# Mutating a minibinder against a DUF2963 domain-containing protein

The target is a DUF2963 domain-containing protein from 16SrI.

Target sequence: MINKTTIYYRADKTIDYIFENDKETGYIIKKTQYQSDGTNIDYVSEYDKDTGQEVKVTFYQFDGKTIECIAEYDKGTCKLVKDTTYQSDGKTIRKINEYNQSTGESIKDIYYQIDGKTIAYVNEYDDNGTLIQTIYYNDDGTVKDIINF

Starting binder sequence: MNSSSNSIRELYVNAGFLRKSSKERIILILIELHGEVSANAGSEEWEKMLEILKELIEEVQSA

A model of the two together, with the target as the first chain:
């Protein structure tokens, strides 16, 4: 059995967005939002089929093909738990932010060097989301400097 | 922003940063700048720039 797909159009007859609904629950499991041109994807939202909760959003660059960033949510608390930003190639990671799934407060920010593999620096936060430390790294992964707040 | 998708993108991608105070946002911007200078530094002059940025972070934190 195939999930239901429904196309919604703007007044000018370009595609606005597409829903995909789970065949058993009827919940939306995917939304594809198009840019004003009706051709290039703006973002794709993915939903948990059992709860209907949005769990992931993928944002695309203006070409509608290259990923710009991804946001991920906890399906139980509905809070943002992670976002990932990519370099212009849409494949090499630029940064990752992590959040507490219960409070939504920041836990850690990880910034990468241009290779998308070597960590450049990390921000760490306390349980209240207050910045407590920044660690800068050398190219070889050893600690270069630390700022305590 | 005049597009609803741009506003939604800002909420999704910048949520943690936008929830912070203006002071915290300034500190985070200076931390990012320090990291970019550090990644490119190869001389004593660049190391002096890093020290200045670290002093600015401390001044903003104490203000």
């Amino acid at each position: 059995m195939i999930n239901k797909t429904t196309i919604y159009y703007r007044a000018d007859k370009t595609i606005d967005y597409i829903f995909e609904n789970d065949k058993e629950t009827g919940y939306i499991i995917k939304k594809t939002q198009y840019q004003s041109d009706g051709t290039n994807i703006d973002y794709v939202s993915e939903y948990d089929k059992d709860t209907g909760q949005e769990v992931k959003v993928t944002f695309y660059q203006f070409d509608g093909k290259t990923i710009e960033c991804i946001a991920e949510y906890d399906k139980g608390t509905c809070k943002l738990v992670k976002d990932t930003t990519y370099q212009s190639d849409g494949k090499t990671i630029r940064k990752i932010n992590e959040y507490n799934q219960s409070t939504g407060e920041s836990i850690k920010d990880i910034y990468y060097q241009i290779d998308g593999k070597t960590i450049a620096y990390v921000n760490e936060y306390d349980d209240n989301g207050t910045l407590i430390q920044t660690i800068y790294y050398n190219d070889d992964g050893t600690v270069k400097d630390i700022i305590n707040f | 922003m005049n597009s609803s998708s741009n506003s939604i993108r800002e909420l999704y991608v910048n949520a943690g940063f936008l929830r912070k105070s203006s002071k915290e946002r300034i500190i985070l911007i200076l931390i990012e700048l320090h990291g970019e200078v550090s990644a490119n530094a190869g001389s004593e002059e660049w190391e002096k720039m890093l020290e200045i940025l670290k002093e600015l972070i401390e001044e903003v934190q104490s203000a």

All structures and binding effects described here are computed predictions, not measurements.

## Round 1: R9G/K20M/G35Q

In the R9G/K20M/G35Q variant, predicted recognition of the target is poorer. Glycine in helix 1 removes R9's salt bridges to target D42 and E68, methionine forfeits loop residue K20's hydrogen bond to target S106, and Q35 adds bulk in helix 2. The variant cannot be placed reliably, and no one mutation can be blamed. The starting design remains the current lead.

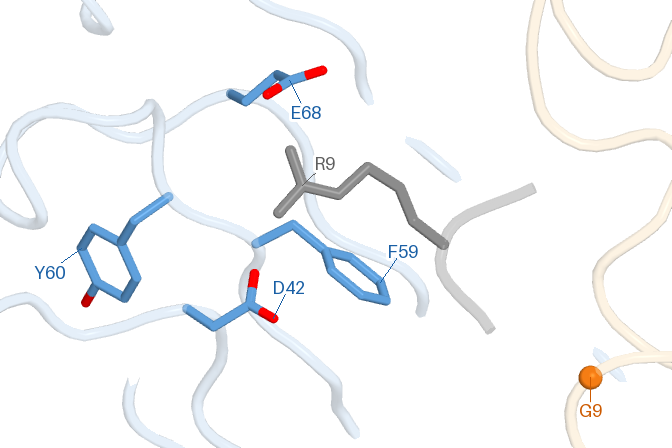
R9G overlaid on the earlier pose, with the old residue gray, the new one orange, and target D42, F59, Y60 and E68 blue. Only one of the repeated predictions is pictured each time, with dashes for its possible hydrogen bonds; only those that persist from model to model count as bonds in the text.

## Round 2: V13L/K20V/G35I

With V13L/K20V/G35I applied, binding is predicted to be reduced. In helix 1, V13 rests against target F59 and C69, while G35 lies near target Y121 and Y136. Larger side chains might crowd either spot, and K20's hydrogen bonding group is again removed, but no dependable pose emerges to distinguish these explanations.

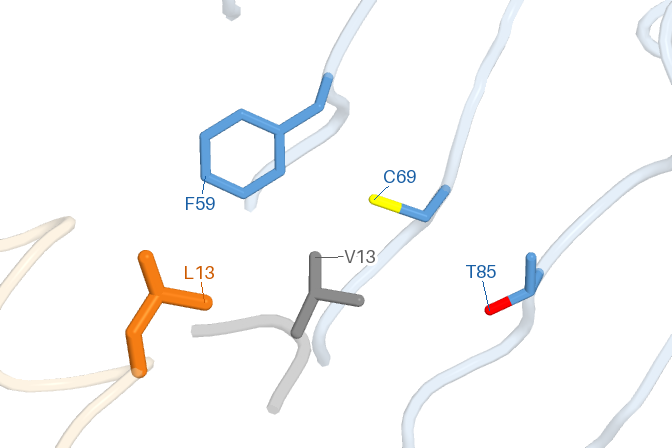
V13L overlaid on the earlier pose, beside target F59, C69 and T85.

## Round 3: L28S

Here L28S lowers predicted binding. In helix 2, L28 only grazes target D109, N123, Y125 and L131, yet serine leaves the binder's placement uncertain. Leucine's nonpolar bulk or stronger helix preference may matter more than those light contacts suggest.

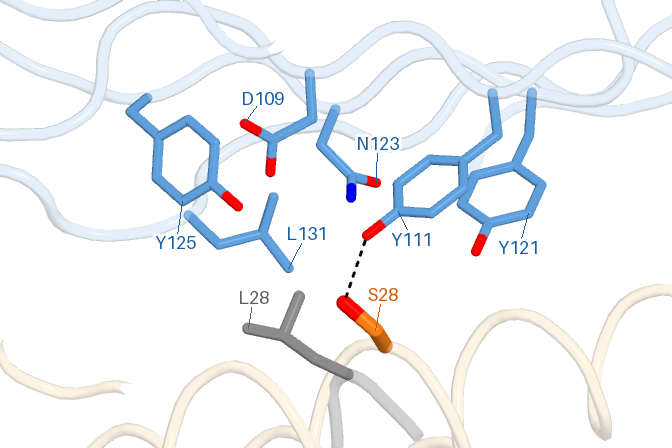
L28S with nearby target residues, including D109, N123, Y125 and L131.

## Round 4: L50M

In the L50M variant, predicted recognition is far better. L50 in helix 3 has no lasting target contact, whereas methionine reaches target Y136 and I147, plausibly because it is longer and more flexible. Binder E24 and L28 also settle against target L131, although I31 and S38 lose hydrogen bonds to target Y136 and K144, respectively. This becomes the current lead.

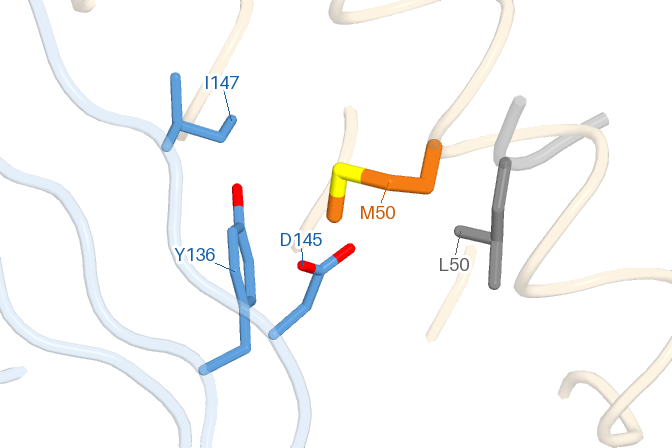
L50M beside target Y136, D145 and I147.

## Round 5: L53K

With L53K applied, binding is expected to fall sharply. L53 in helix 3 lies against target I147, and the lysine variant has no reliable placement. A charge is probably costly on this nonpolar patch.

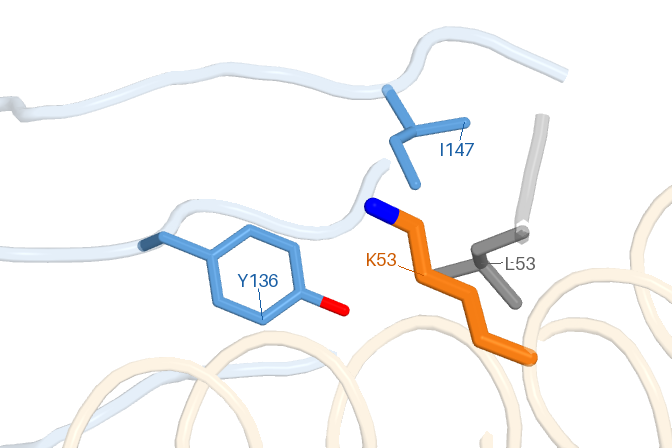
L53K overlaid on the earlier pose, near target Y136 and I147.

## Round 6: N14R

Here N14R keeps predicted binding steady. N14 in helix 1 only brushes target D83 and K95, and arginine finds no stable partner. Binder K20 also loses contact with target Y125. The mutation is not kept.

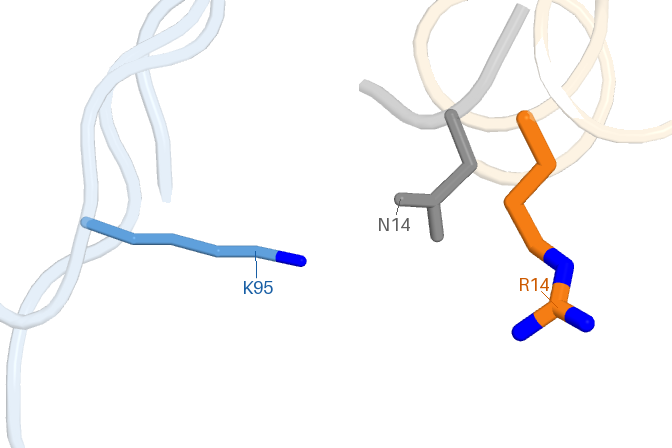
N14R near target K95.

## Round 7: G16P

In the G16P variant, modelled recognition is better. Glycine in helix 1 hardly reaches target Y99 and S106, but the proline ring sits against target L80 and Y99. Proline often disrupts helices, yet the added nonpolar contact seems to outweigh that risk here. Binder S4 and I8 gain contacts with target D42 and Y43, respectively, while R9 releases target D42 and Y60. G16P joins the current lead.

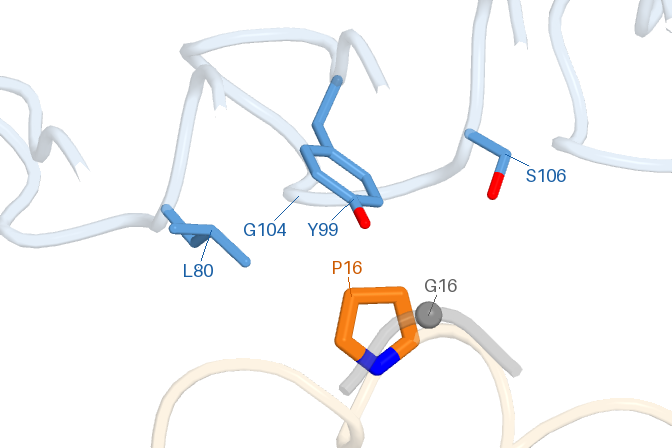
G16P beside target L80, Y99, G104 and S106.

## Round 8: I8L/E24D/E32L

With I8L/E24D/E32L applied, predicted binding is greatly reduced. In the current lead, I8 in helix 1 touches target Y43 and F59. In helix 2, E24 hydrogen bonds to the backbone of target L131, and E32 pairs with target R94 and K95. The shorter aspartate may not reach, and L32 cannot form salt bridges, but the variant's pose is too uncertain to identify a cause.

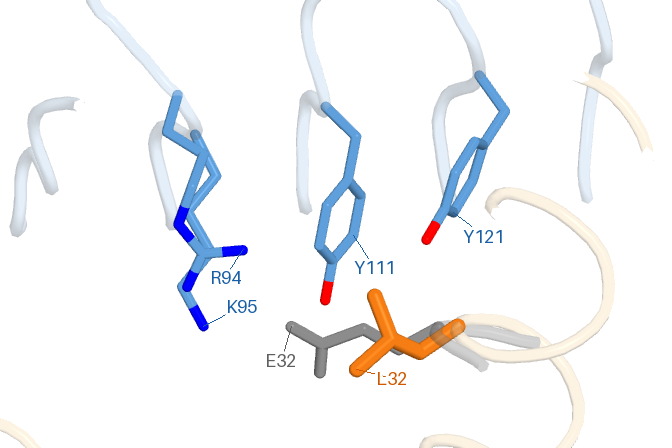
E32L beside target R94, K95, Y111 and Y121.

## Round 9: I8E/Y12R/H34F

Here I8E/Y12R/H34F raises predicted binding. In helix 1, Y12's contact with target Y73 gives way to an arginine that lies along target V57 and F59 and forms a salt bridge with target E54. E8 still touches target Y43 and F59, and F34 in helix 2 still meets target Y136. The new charge pair is a plausible contributor, though nothing isolates it. All three mutations are carried forward.

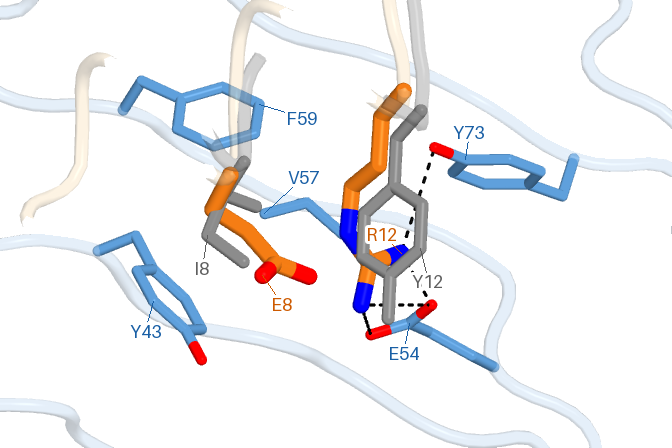
Y12R and I8E with target Y43, E54, V57, F59 and Y73.

## Round 10: R9K

In the R9K variant, predicted recognition is intact. Lysine preserves both the contact with target F59 and the salt bridge to target E68, suggesting that either long, positive side chain serves. The current lead keeps R9.

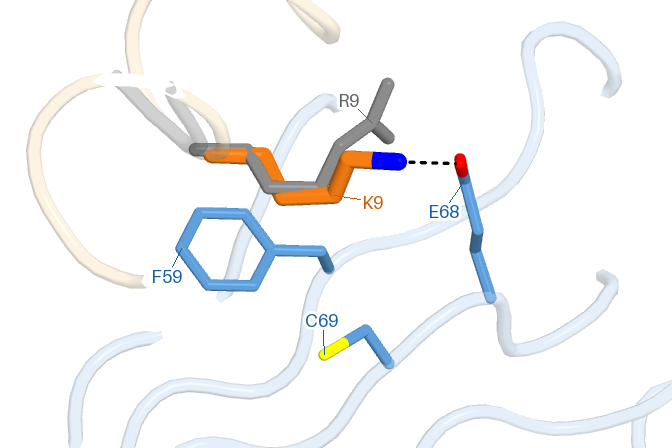
R9K beside target F59, E68 and C69.

## Round 11: R9Q/E24Y/M50E

With R9Q/E24Y/M50E applied, computed binding is much weaker. The binder adopts a different pose, with Q9 detached from target F59 and E68, and Y24 trading target L131 for S106, D109 and Y125. E50 retains target I147 but loses Y136 and brings a negative charge close to target D145. Both repulsion and the lost salt bridge could contribute.

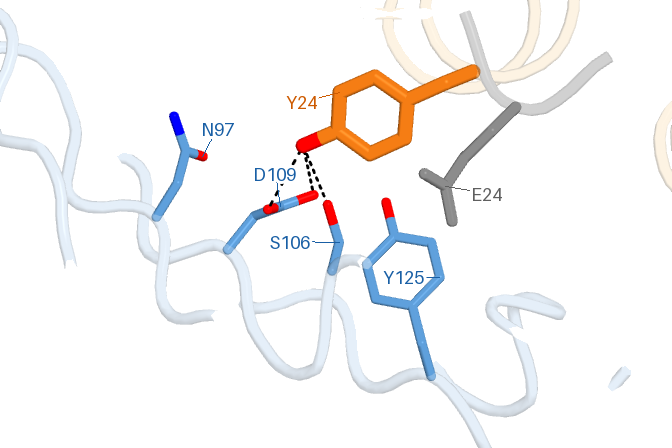
E24Y with target S106, D109 and Y125, the old binder overlaid on the new pose.

## Round 12: P16M/E32Y/W46H

Here P16M/E32Y/W46H lowers predicted binding steeply. The pose shifts, and M16 meets target F59 instead of L80 and Y99. Y32 gives up target R94 and Y111, while H46 in helix 3 loses tryptophan's contacts with target Y136, K144 and D145. With all three helices affected, the blame cannot be divided.

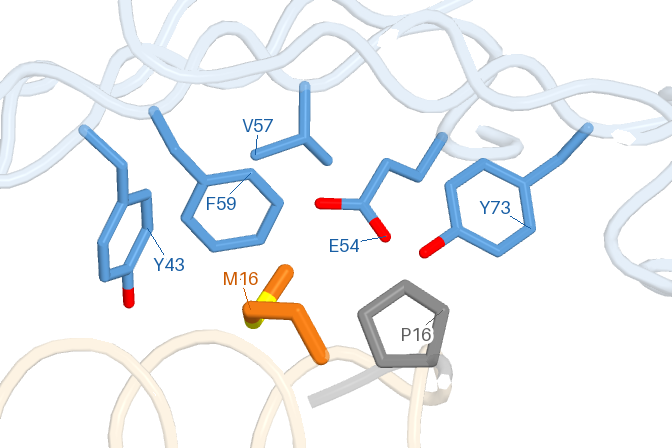
P16M with target Y43, V57, F59 and Y73, the old binder overlaid on the new pose.

## Round 13: E32L

In the E32L variant, modelled recognition is about the same. Leucine loses the salt bridge to target R94 but stays against target Y111, so that bridge appears dispensable. This points toward I8L, E24D or the combination as the trouble in round 8, although the current lead has since changed. E32 stays.

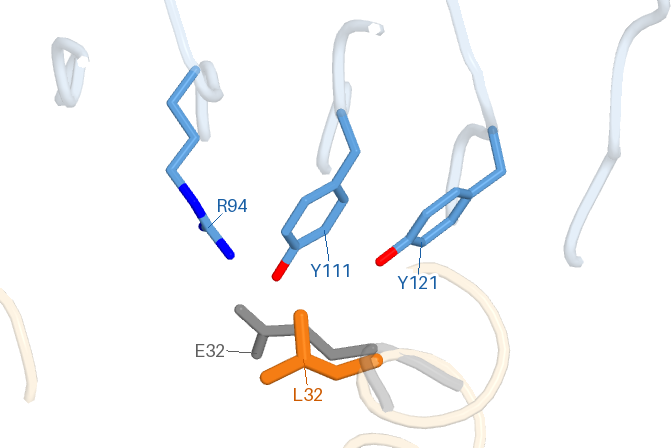
E32L near target R94, Y111 and Y121.

## Round 14: R12M/W46Q/K54S

With R12M/W46Q/K54S applied, binding is predicted to be greatly reduced. M12 still covers target V57 and F59 but cannot pair with target E54. In helix 3, Q46 loses tryptophan's contacts, and serine removes binder K54's salt bridge to target D145. Binder R9 regains target D42 and Y60, apparently without making up for the losses.

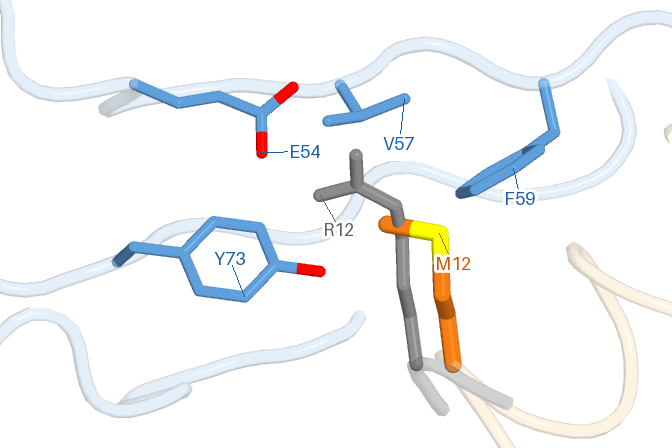
R12M beside target E54, V57, F59 and Y73.

## Round 15: E32Q

Here E32Q keeps computed binding steady. Like leucine, glutamine touches target Y111 without a salt bridge to target R94, reinforcing the inference that charge is optional here. The current lead is unchanged.

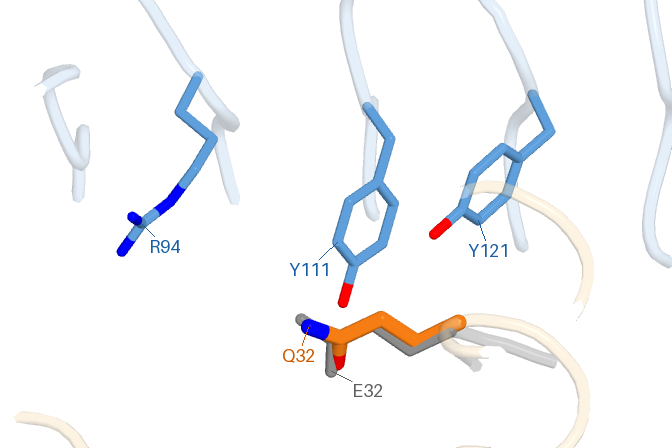
E32Q near target R94, Y111 and Y121.

## Round 16: F34L

In the F34L variant, predicted recognition is poorer. Leucine still contacts target Y136, and small gains and losses elsewhere offer no clear explanation. An aromatic ring may simply fit against that tyrosine better than a branched side chain does.

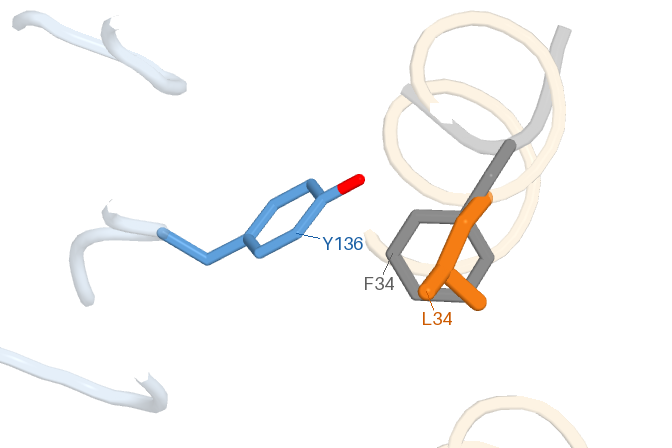
F34L beside target Y136.

## Round 17: W46F

With W46F applied, binding is expected to be maintained. Phenylalanine keeps tryptophan's contacts with target Y136 and K144, while binder M50 takes over the one with target D145. A smaller aromatic ring seems sufficient, though the current lead retains W46.

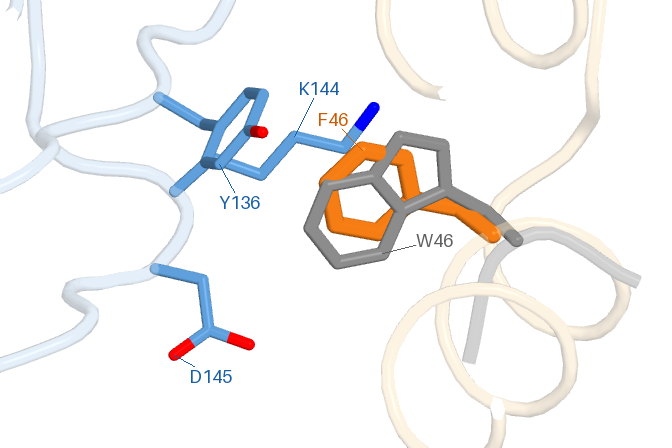
W46F beside target Y136, K144 and D145.

## Round 18: I31Y

Here I31Y lowers predicted binding markedly. I31 in helix 2 nestles among target Y121, T134 and F149. Tyrosine leaves target Y121 and adds L131, Y136 and I147, but binder F34 loses target Y136 and binder K54 loses target D145. The larger ring probably displaces useful neighbors even as it makes contacts of its own.

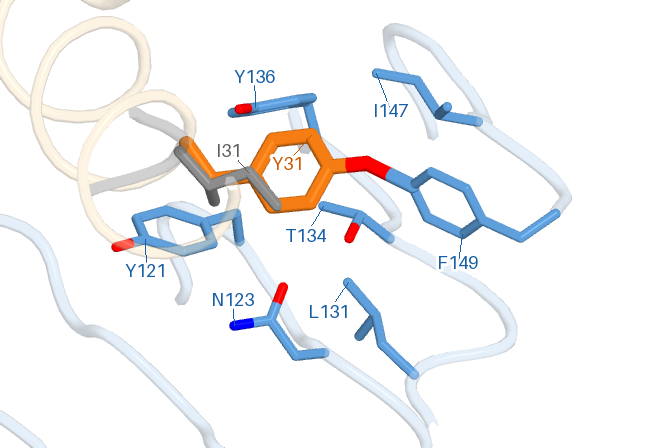
I31Y among target Y121, L131, T134, Y136, I147 and F149.

## Round 19: V13I/E24Q/F34L

In the V13I/E24Q/F34L variant, modelled recognition is poorer. I13 exchanges target C69 for F59 and A71, Q24 keeps only its hydrogen bond to target L131, and binder P16 slips off target L80. L34 still meets target Y136, but F34L is unfavorable alone and could account for the decline.

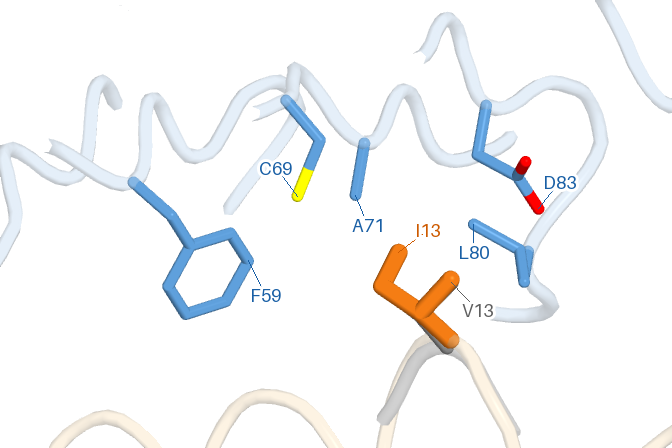
V13I with target F59, C69, A71, L80 and D83.

## The resulting design: I8E/Y12R/G16P/H34F/L50M

The best design overall is the lead from round 9. It has a confidently modelled interface and is predicted to bind far better than the start.

Final sequence: MNSSSNSERELRVNAPFLRKSSKERIILILIELFGEVSANAGSEEWEKMMEILKELIEEVQSA

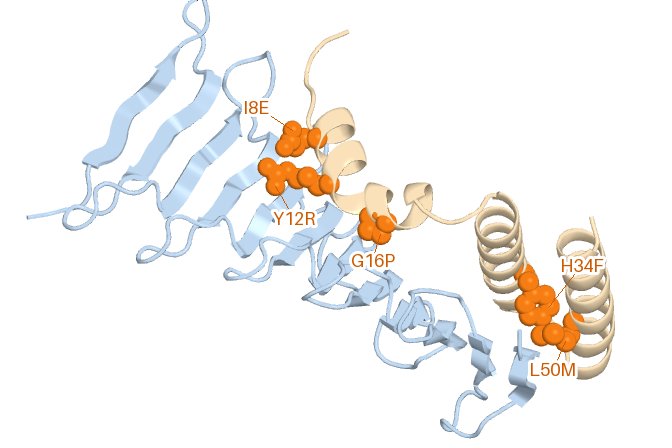
The final complex, with the target pale blue, the binder pale orange and the mutated side chains as orange spheres.

## What this target wants from a binder

The predictions favor nonpolar coverage of target Y136, I147 and F149. Methionine at binder position 50 gives the clearest gain, alongside isoleucine at 31, leucine at 53 and aromatic rings at 34 and 46.

In helix 1, they favor proline at 16 against target L80 and Y99, and probably long, positive side chains at 9 and 12 facing target E68 and E54. Binder K20, E24 and K54 seem worth keeping, though they are changed only in combinations. Position 32 tolerates glutamate, glutamine or leucine.

The predictions argue against charge at binder position 53 and probably 50, a bulky ring at 31, serine at 28 and leucine at 34.